# Reshaping a nanobody's interface with a GNAT acetyltransferase

The target is a GNAT-family acetyltransferase from Rhodocyclales, possibly one domain of a larger protein.

Target sequence: MSDLRLLLASTDAEHCFAQELTKQNMEQLSKRHWGEWRSDVLSAHYPAWINFLISEGSEPIGYVGVEQKGEALSLHNLQIQDKYRNHGIGEWALREIAHQFPSCKSIEGSVFKDNRAVSFFKRQGFDVIGEDEHCLTIQKRT

The binder is a 114-residue nanobody, numbered sequentially rather than by an antibody scheme.

Starting design: QVQLVESGGGLVQAGGSLRLSCAASGSITDIGLMGWYRQAPGKQRELVAAITYNGYTSYADSVKGRFTLSRDNAKNTVYLQMNSLKPEDTAVYYCNVKEGGSYWGQGTQVTVSS

This is the structural model for those sequences.
């Protein structure tokens, strides 16, 4: 894990990797909460985001999608391939993203209430600042 | 609102060079991503190059090795150095900025004659 990099996604293959990994990780949660998975909604929003691959050497192993809204950085996706989870990559990615956007004072996101990532975000210093029927709104000041 | 001022387009012979610039102004702080797209007649707009605040770059395969993107964060300005220009580079080039949304310039024509 010593050769981690954030790389801007640019090719069709890289965009496909990001969106397919998101589907792999989120499809069952989305079906449980909303009754469906909507690839078309992801594809419609994806181009407006700043999309990074997480690479180990030349191998893509994860994806981070963000949107800068003034002083807040919206974290739309933090997705890591299953076999690379629990190796500190998520923590590393959050630090790198904060470094890339130094004028942002917070990172904000929305996470399904039963997503196992909730405990990860709390350990990373995110607070729950809101909720609806399905999701928590989380924020970390940076 | 973000305002974009593009410059540097024009007519050039094949093998020549041009330098495009795009300055962003308005209600902005750090601009997370700046870049260039292009659109030739009858074709879809395509990414040419993009650069993050800290200098991470991405280039379309068709321009790698010939085009270089850089930015001056103090001026919120991005520069595209286009070398070894080919007739197929002829297009309207659009500046794009992502800052709480996606903002586009008016476009600048680049024409490469054979």
């Amino acid at each position: 894990m010593s050769d981690l990099r954030l790389l801007l996604a640019s090719t069709d293959a890289e965009h496909c990797f990001a969106q397919e990994l998101t589907k792999q990780n989120m499809e069952q949660l989305s079906k449980r909460h909303w009754g469906e998975w909507r690839s078309d909604v992801l594809s419609a929003h994806y181009p407006a985001w700043i999309n990074f691959l997480i690479s180990e050497g030349s191998e893509p192993i994860g994806y981070v999608g963000v949107e800068q809204k003034g002083e807040a950085l919206s974290l739309h996706n933090l997705q890591i391939q299953d076999k690379y989870r629990n190796h500190g990559i998520g923590e590393w990615a959050l630090r790198e993203i904060a470094h890339q956007f130094p004028s942002c004072k917070s990172i904000e996101g929305s996470v399904f209430k039963d997503n196992r990532a909730v405990s990860f975000f709390k350990r990373q210093g995110f607070d729950v600042i809101g909720e609806d029927e399905h999701c928590l709104t989380i924020q970390k000041r940076t | 609102q973000v305002q974009l001022v593009e410059s540097g387009g024009g007519l050039v012979q094949a093998g020549g060079s041009l330098r495009l610039s795009c300055a962003a102004s308005g209600s902005i702080t750090d601009i997370g991503l700046m870049g260039w797209y292009r659109q030739a007649p009858g074709k879809q707009r395509e990414l040419v190059a993009a650069i993050t605040y800290n200098g991470y770059t991405s280039y379309a395969d068709s321009v790698k090795g010939r085009f270089t993107l850089s930015r001056d964060n103090a001026k919120n300005t991005v520069y595209l150095q286009m070398n070894s220009l080919k007739p197929e580079d002829t297009a309207v080039y659009y500046c794009n900025v992502k800052e709480g949304g996606s903002y586009w310039g008016q476009g600048t024509q680049v024409t490469v004659s054979s």

The target site includes strand residues Leu6–Leu8, Ile50, Phe52, Glu67 and Gln68, helical His99 and Gln100, and the Phe101–Ser103 loop. Each step tests one substitution on the incumbent, the best design so far. All structures and outcomes come from computation, not experiment.

## CDR1 and CDR3 around the target's strands

Step 1 is Asp30→Glu in CDR1. The aspartate rests against target Ser103, and its backbone hydrogen-bonds to target Gln68. The variant is predicted to stick as well as the incumbent, which stays. Glutamate reaches Phe101 and hydrogen-bonds to Ser103, but lacks the Gln68 bond, perhaps an even trade.

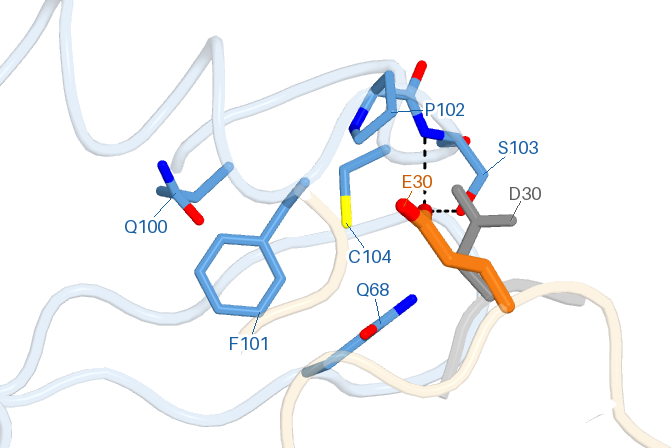
Asp30→Glu near target Gln68, Phe101 and Ser103, with the old side chain gray, the new one orange and target residues blue. These views use one predicted model apiece and draw its polar contacts as dashes; only those that persist from model to model count as bonds in the text.

Step 2 is Glu99→Tyr in CDR3, where glutamate only grazes target Gln68 and Gly70. With this substitution, binding should strengthen, and the variant becomes the incumbent. Tyrosine lies against Gln68, its broad ring probably supplying contact that the flexible acid could not.

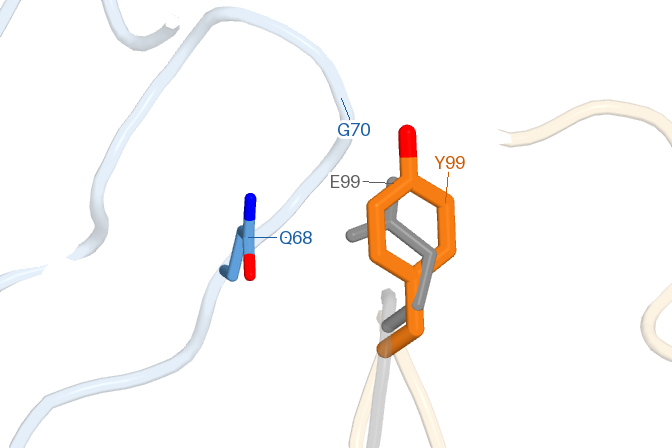
Glu99→Tyr beside target Gln68 and Gly70.

Step 3, Leu33→Val, shortens a CDR1 side chain that nestles against target Leu8 and Ile50. The variant is an equally effective binder in the prediction and is not kept. Valine retains both contacts, apparently enough for this hydrophobic patch. New hydrogen bonds from binder Asn54 and Ser58 bring no net benefit.

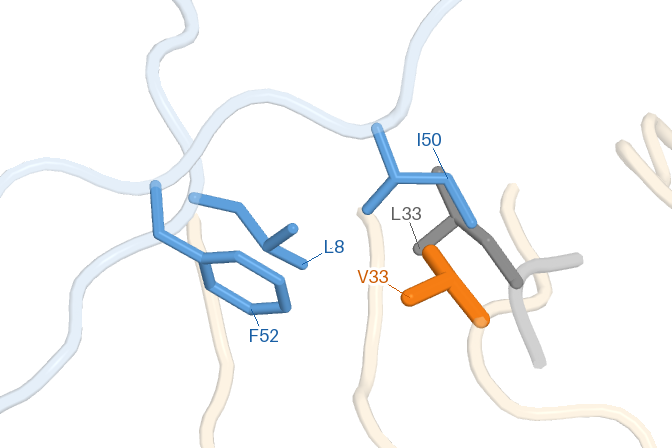
Leu33→Val with target Leu8, Ile50 and Phe52.

Step 4, Asp30→Thr, removes the charge from the residue touching target Gln68 and Ser103. The modeled complex suggests no real change in binding, so Asp30 stays. Threonine's backbone hydrogen-bonds to both residues, and the acidic group appears dispensable.

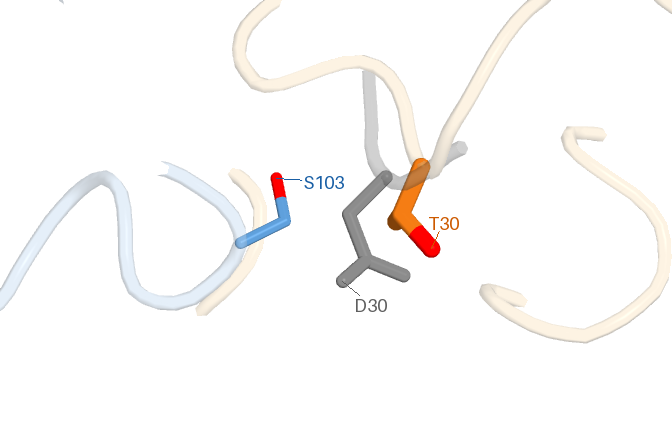
Asp30→Thr next to target Ser103.

Step 5, Tyr99→Thr, replaces the ring lying on target Gln68. In a word, the prediction is worse, and tyrosine remains. Threonine scarcely meets Gln68, probably because it is too short to cover it.

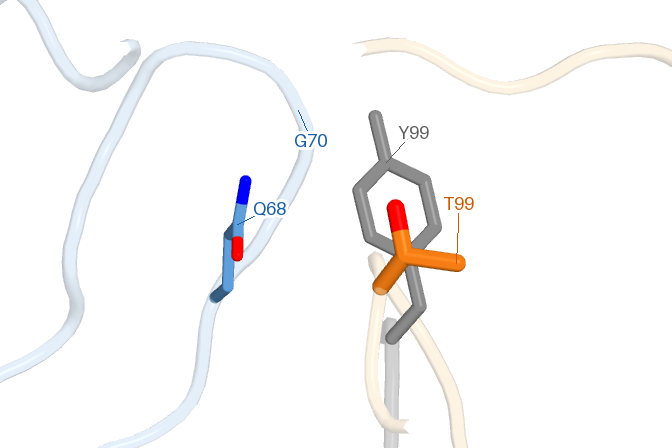
Tyr99→Thr near target Gln68 and Gly70.

Step 6 is Gly32→Ser, at a CDR1 residue whose backbone hydrogen-bonds to target Gln68. Modeling suggests that the binder loses a great deal of affinity, and the variant is dropped. Serine keeps that bond, adds another to Gln68 and touches Phe101. However, binder Asp30 loses its bond to Gln68, Tyr99 its contact with Gln68, and Thr52 its contact with target Leu8. Even a small side chain may disturb the surrounding fit.

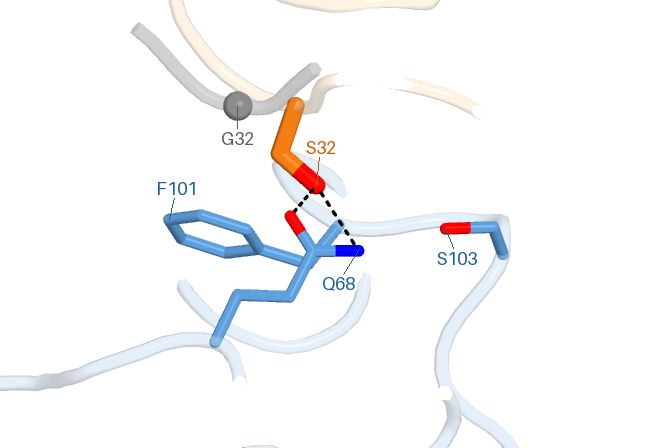
Gly32→Ser among target Gln68, Phe101 and Ser103.

## CDR2 at the end of the target's helix

Step 7 is Asn54→Val. The asparagine hydrogen-bonds to the backbone of target His99 and leans on Gln100. The binder bearing valine is predicted to stick better and becomes the incumbent. It gives up the hydrogen bond but sits against both Gln100 and Pro102. A compact nonpolar group likely suits the proline ring, and costs less to remove from water than an amide.

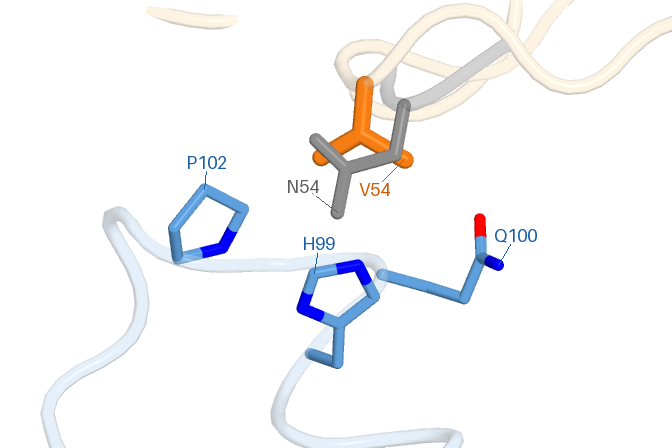
Asn54→Val with target His99, Gln100 and Pro102.

## CDR3 along target Glu67 and Gln68

Step 8, Tyr99→Ser, puts a small polar group in place of the ring against target Gln68. Binding should weaken, so the incumbent stands. Like threonine, serine only brushes Gln68, suggesting that a hydroxyl cannot replace the ring. Binder Lys98 gains a hydrogen bond to the backbone of target Trp49, which does not compensate.

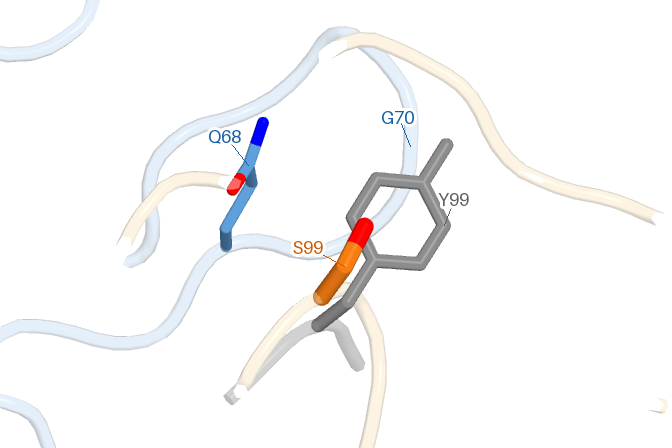
Tyr99→Ser beside target Gln68 and Gly70.

Step 9 is Gly101→Thr, at a binder residue in only faint contact with target Glu67. The variant is a weaker binder in the model and is set aside. Threonine makes no consistent target contact, while the Lys98 bond to Trp49 appears again. The contacts do not explain the loss; the loop may need glycine's backbone freedom.

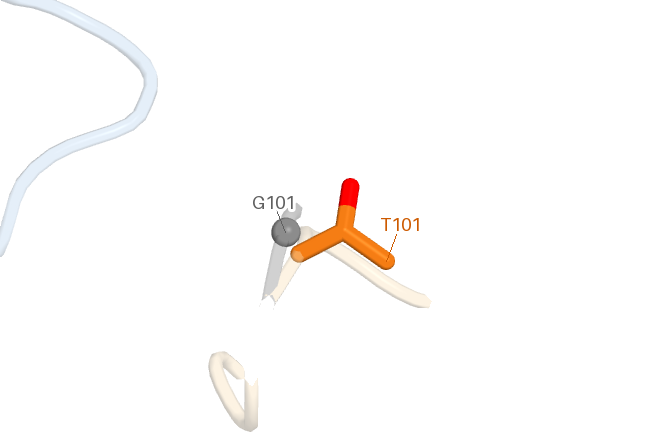
Gly101→Thr, with no target residue close enough to draw.

Step 10, Gly100→Arg, alters a binder residue that shares a backbone-to-backbone hydrogen bond with target Gln68. The modeled complex suggests essentially unchanged binding, and glycine stays. Arginine preserves the bond and touches target Lys69, while binder Tyr56 loses contact with target Gln100. The backbone probably does the useful work here.

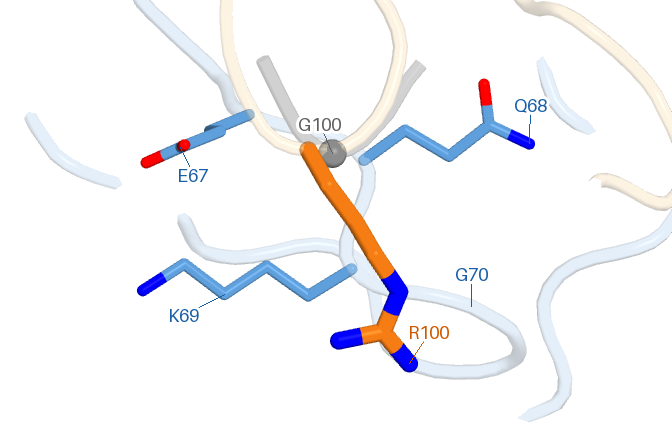
Gly100→Arg alongside target Glu67, Gln68, Lys69 and Gly70.

## CDR1 and CDR2 from target Leu8 to Gln100

Step 11, Leu33→Phe, enlarges the side chain on target Leu8 and Ile50. The predicted effect is, in a word, neutral, so leucine is retained. Phenylalanine touches the same pair, and binder Lys98 gains contact with target Ala48 and the bond to Trp49. The patch seems to accept hydrophobic groups of several sizes without rewarding bulk.

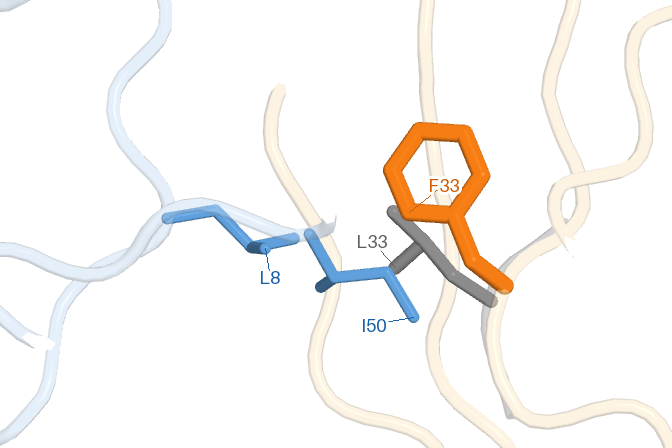
Leu33→Phe against target Leu8 and Ile50.

Step 12 is Tyr56→Leu in CDR2, where the incumbent's tyrosine contacts only target Gln100. Modeling suggests a large gain in affinity, and this variant becomes the incumbent. Leucine keeps Gln100 and also meets Leu7, Leu8 and Phe52. Its branched side chain probably settles into this hydrophobic surface more closely than a long, flat ring can.

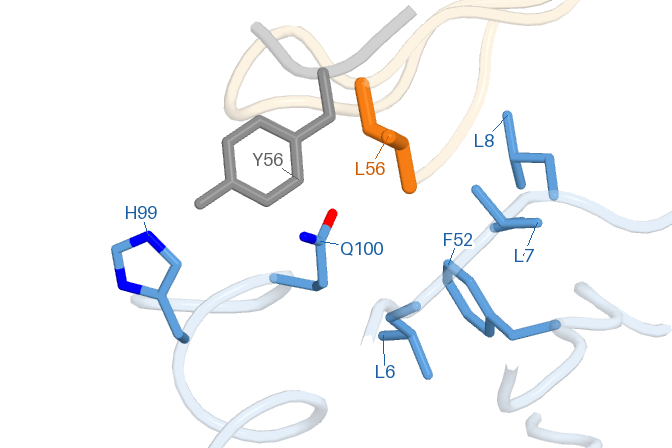
Tyr56→Leu among target Leu6, Leu7, Leu8, Phe52, His99 and Gln100.

Step 13, Val54→His, replaces the side chain resting on target Gln100 and Pro102. The variant is predicted to stick far less well and is discarded. Histidine touches His99 and Gln100 and restores the hydrogen bond to the His99 backbone, but leaves Pro102. Binder Tyr99 gains contact with target Gly70, while Leu47 comes off target Ser10 and Leu56 off target Leu8. The larger polar ring may shift the binder away from that strand.

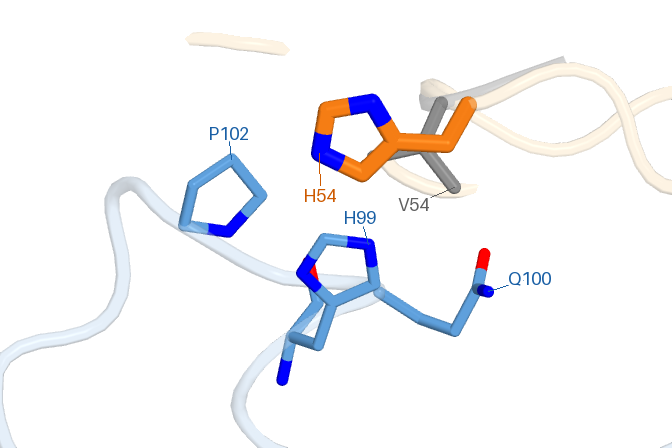
Val54→His near target His99, Gln100 and Pro102.

## The residues flanking target Gln68

Step 14, Tyr99→Trp, exchanges the ring on target Gln68 for a larger one. Binding should persist about unchanged, and tyrosine stays. Tryptophan also lies against Gln68, suggesting that an aromatic face matters more than which ring provides it.

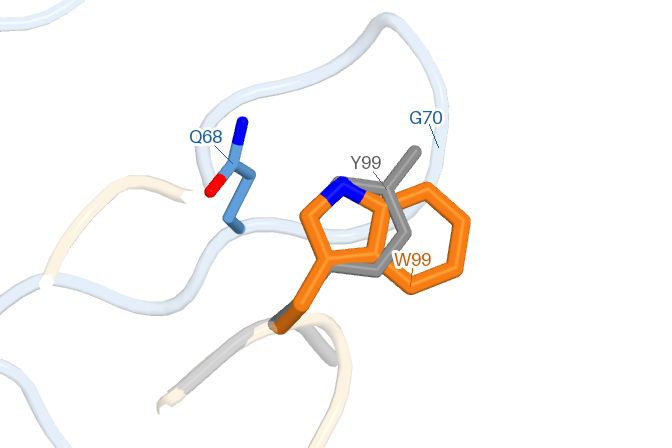
Tyr99→Trp with target Gln68 and Gly70.

Step 15, Gly32→Pro, changes the CDR1 residue whose backbone bonds to target Gln68. The variant is a weaker predicted binder and is not adopted. Proline touches Ile50, Gln68 and Phe101, but the hydrogen bond disappears, and proline has no backbone NH to donate. As with serine, binder Asp30 loses its bond to Gln68 and Tyr99 its contact there; Leu56 also leaves target Leu8. Both results suggest there is little room for a side chain.

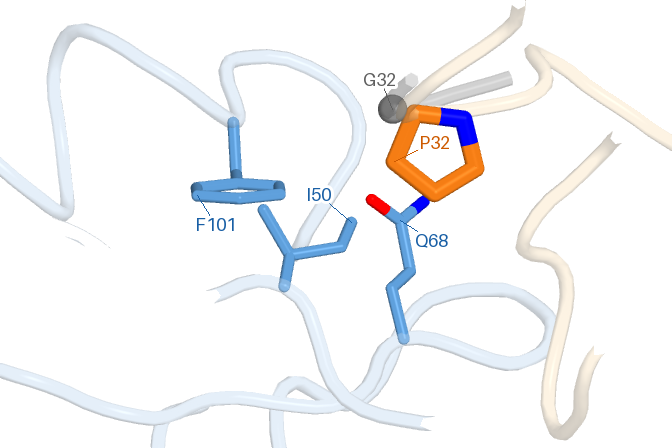
Gly32→Pro among target Ile50, Gln68 and Phe101.

## What this target wants from a binder

The best design carries Asn54→Val + Tyr56→Leu + Glu99→Tyr. It is predicted to bind far better than the starting nanobody, with a confidently modeled interface.

Final design: QVQLVESGGGLVQAGGSLRLSCAASGSITDIGLMGWYRQAPGKQRELVAAITYVGLTSYADSVKGRFTLSRDNAKNTVYLQMNSLKPEDTAVYYCNVKYGGSYWGQGTQVTVSS

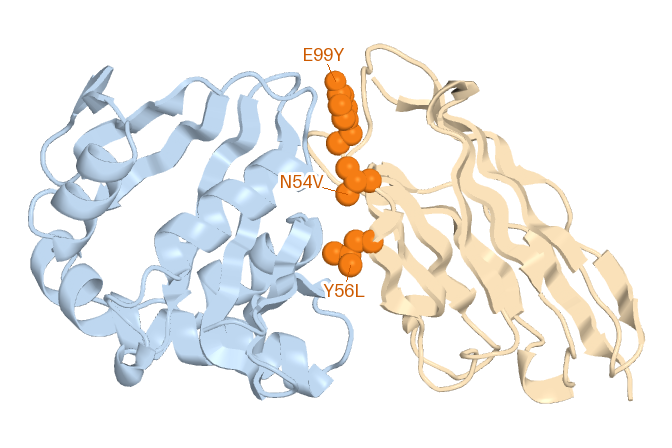
The whole final complex, with the target pale blue, the binder pale orange and side chains that differ from the start as orange spheres.

The predictions favor compact, branched hydrophobic side chains in CDR2: binder Leu56 on target Leu7, Leu8 and Phe52, and binder Val54 on target Gln100 and Pro102. They also favor tyrosine or tryptophan at binder position 99, covering target Gln68, which takes backbone hydrogen bonds from binder Asp30, Gly32 and Gly100.

Other binder positions are more forgiving. Position 33 accepts valine, leucine or phenylalanine, position 30 accepts aspartate, glutamate or threonine, and position 100 tolerates arginine.

The predictions argue against replacing binder Gly32 or Gly101, against short polar or acidic residues at 99, and against asparagine or histidine at 54. An added hydrogen bond is a poor guide on its own: both of the largest predicted losses gain one locally while giving up contacts elsewhere.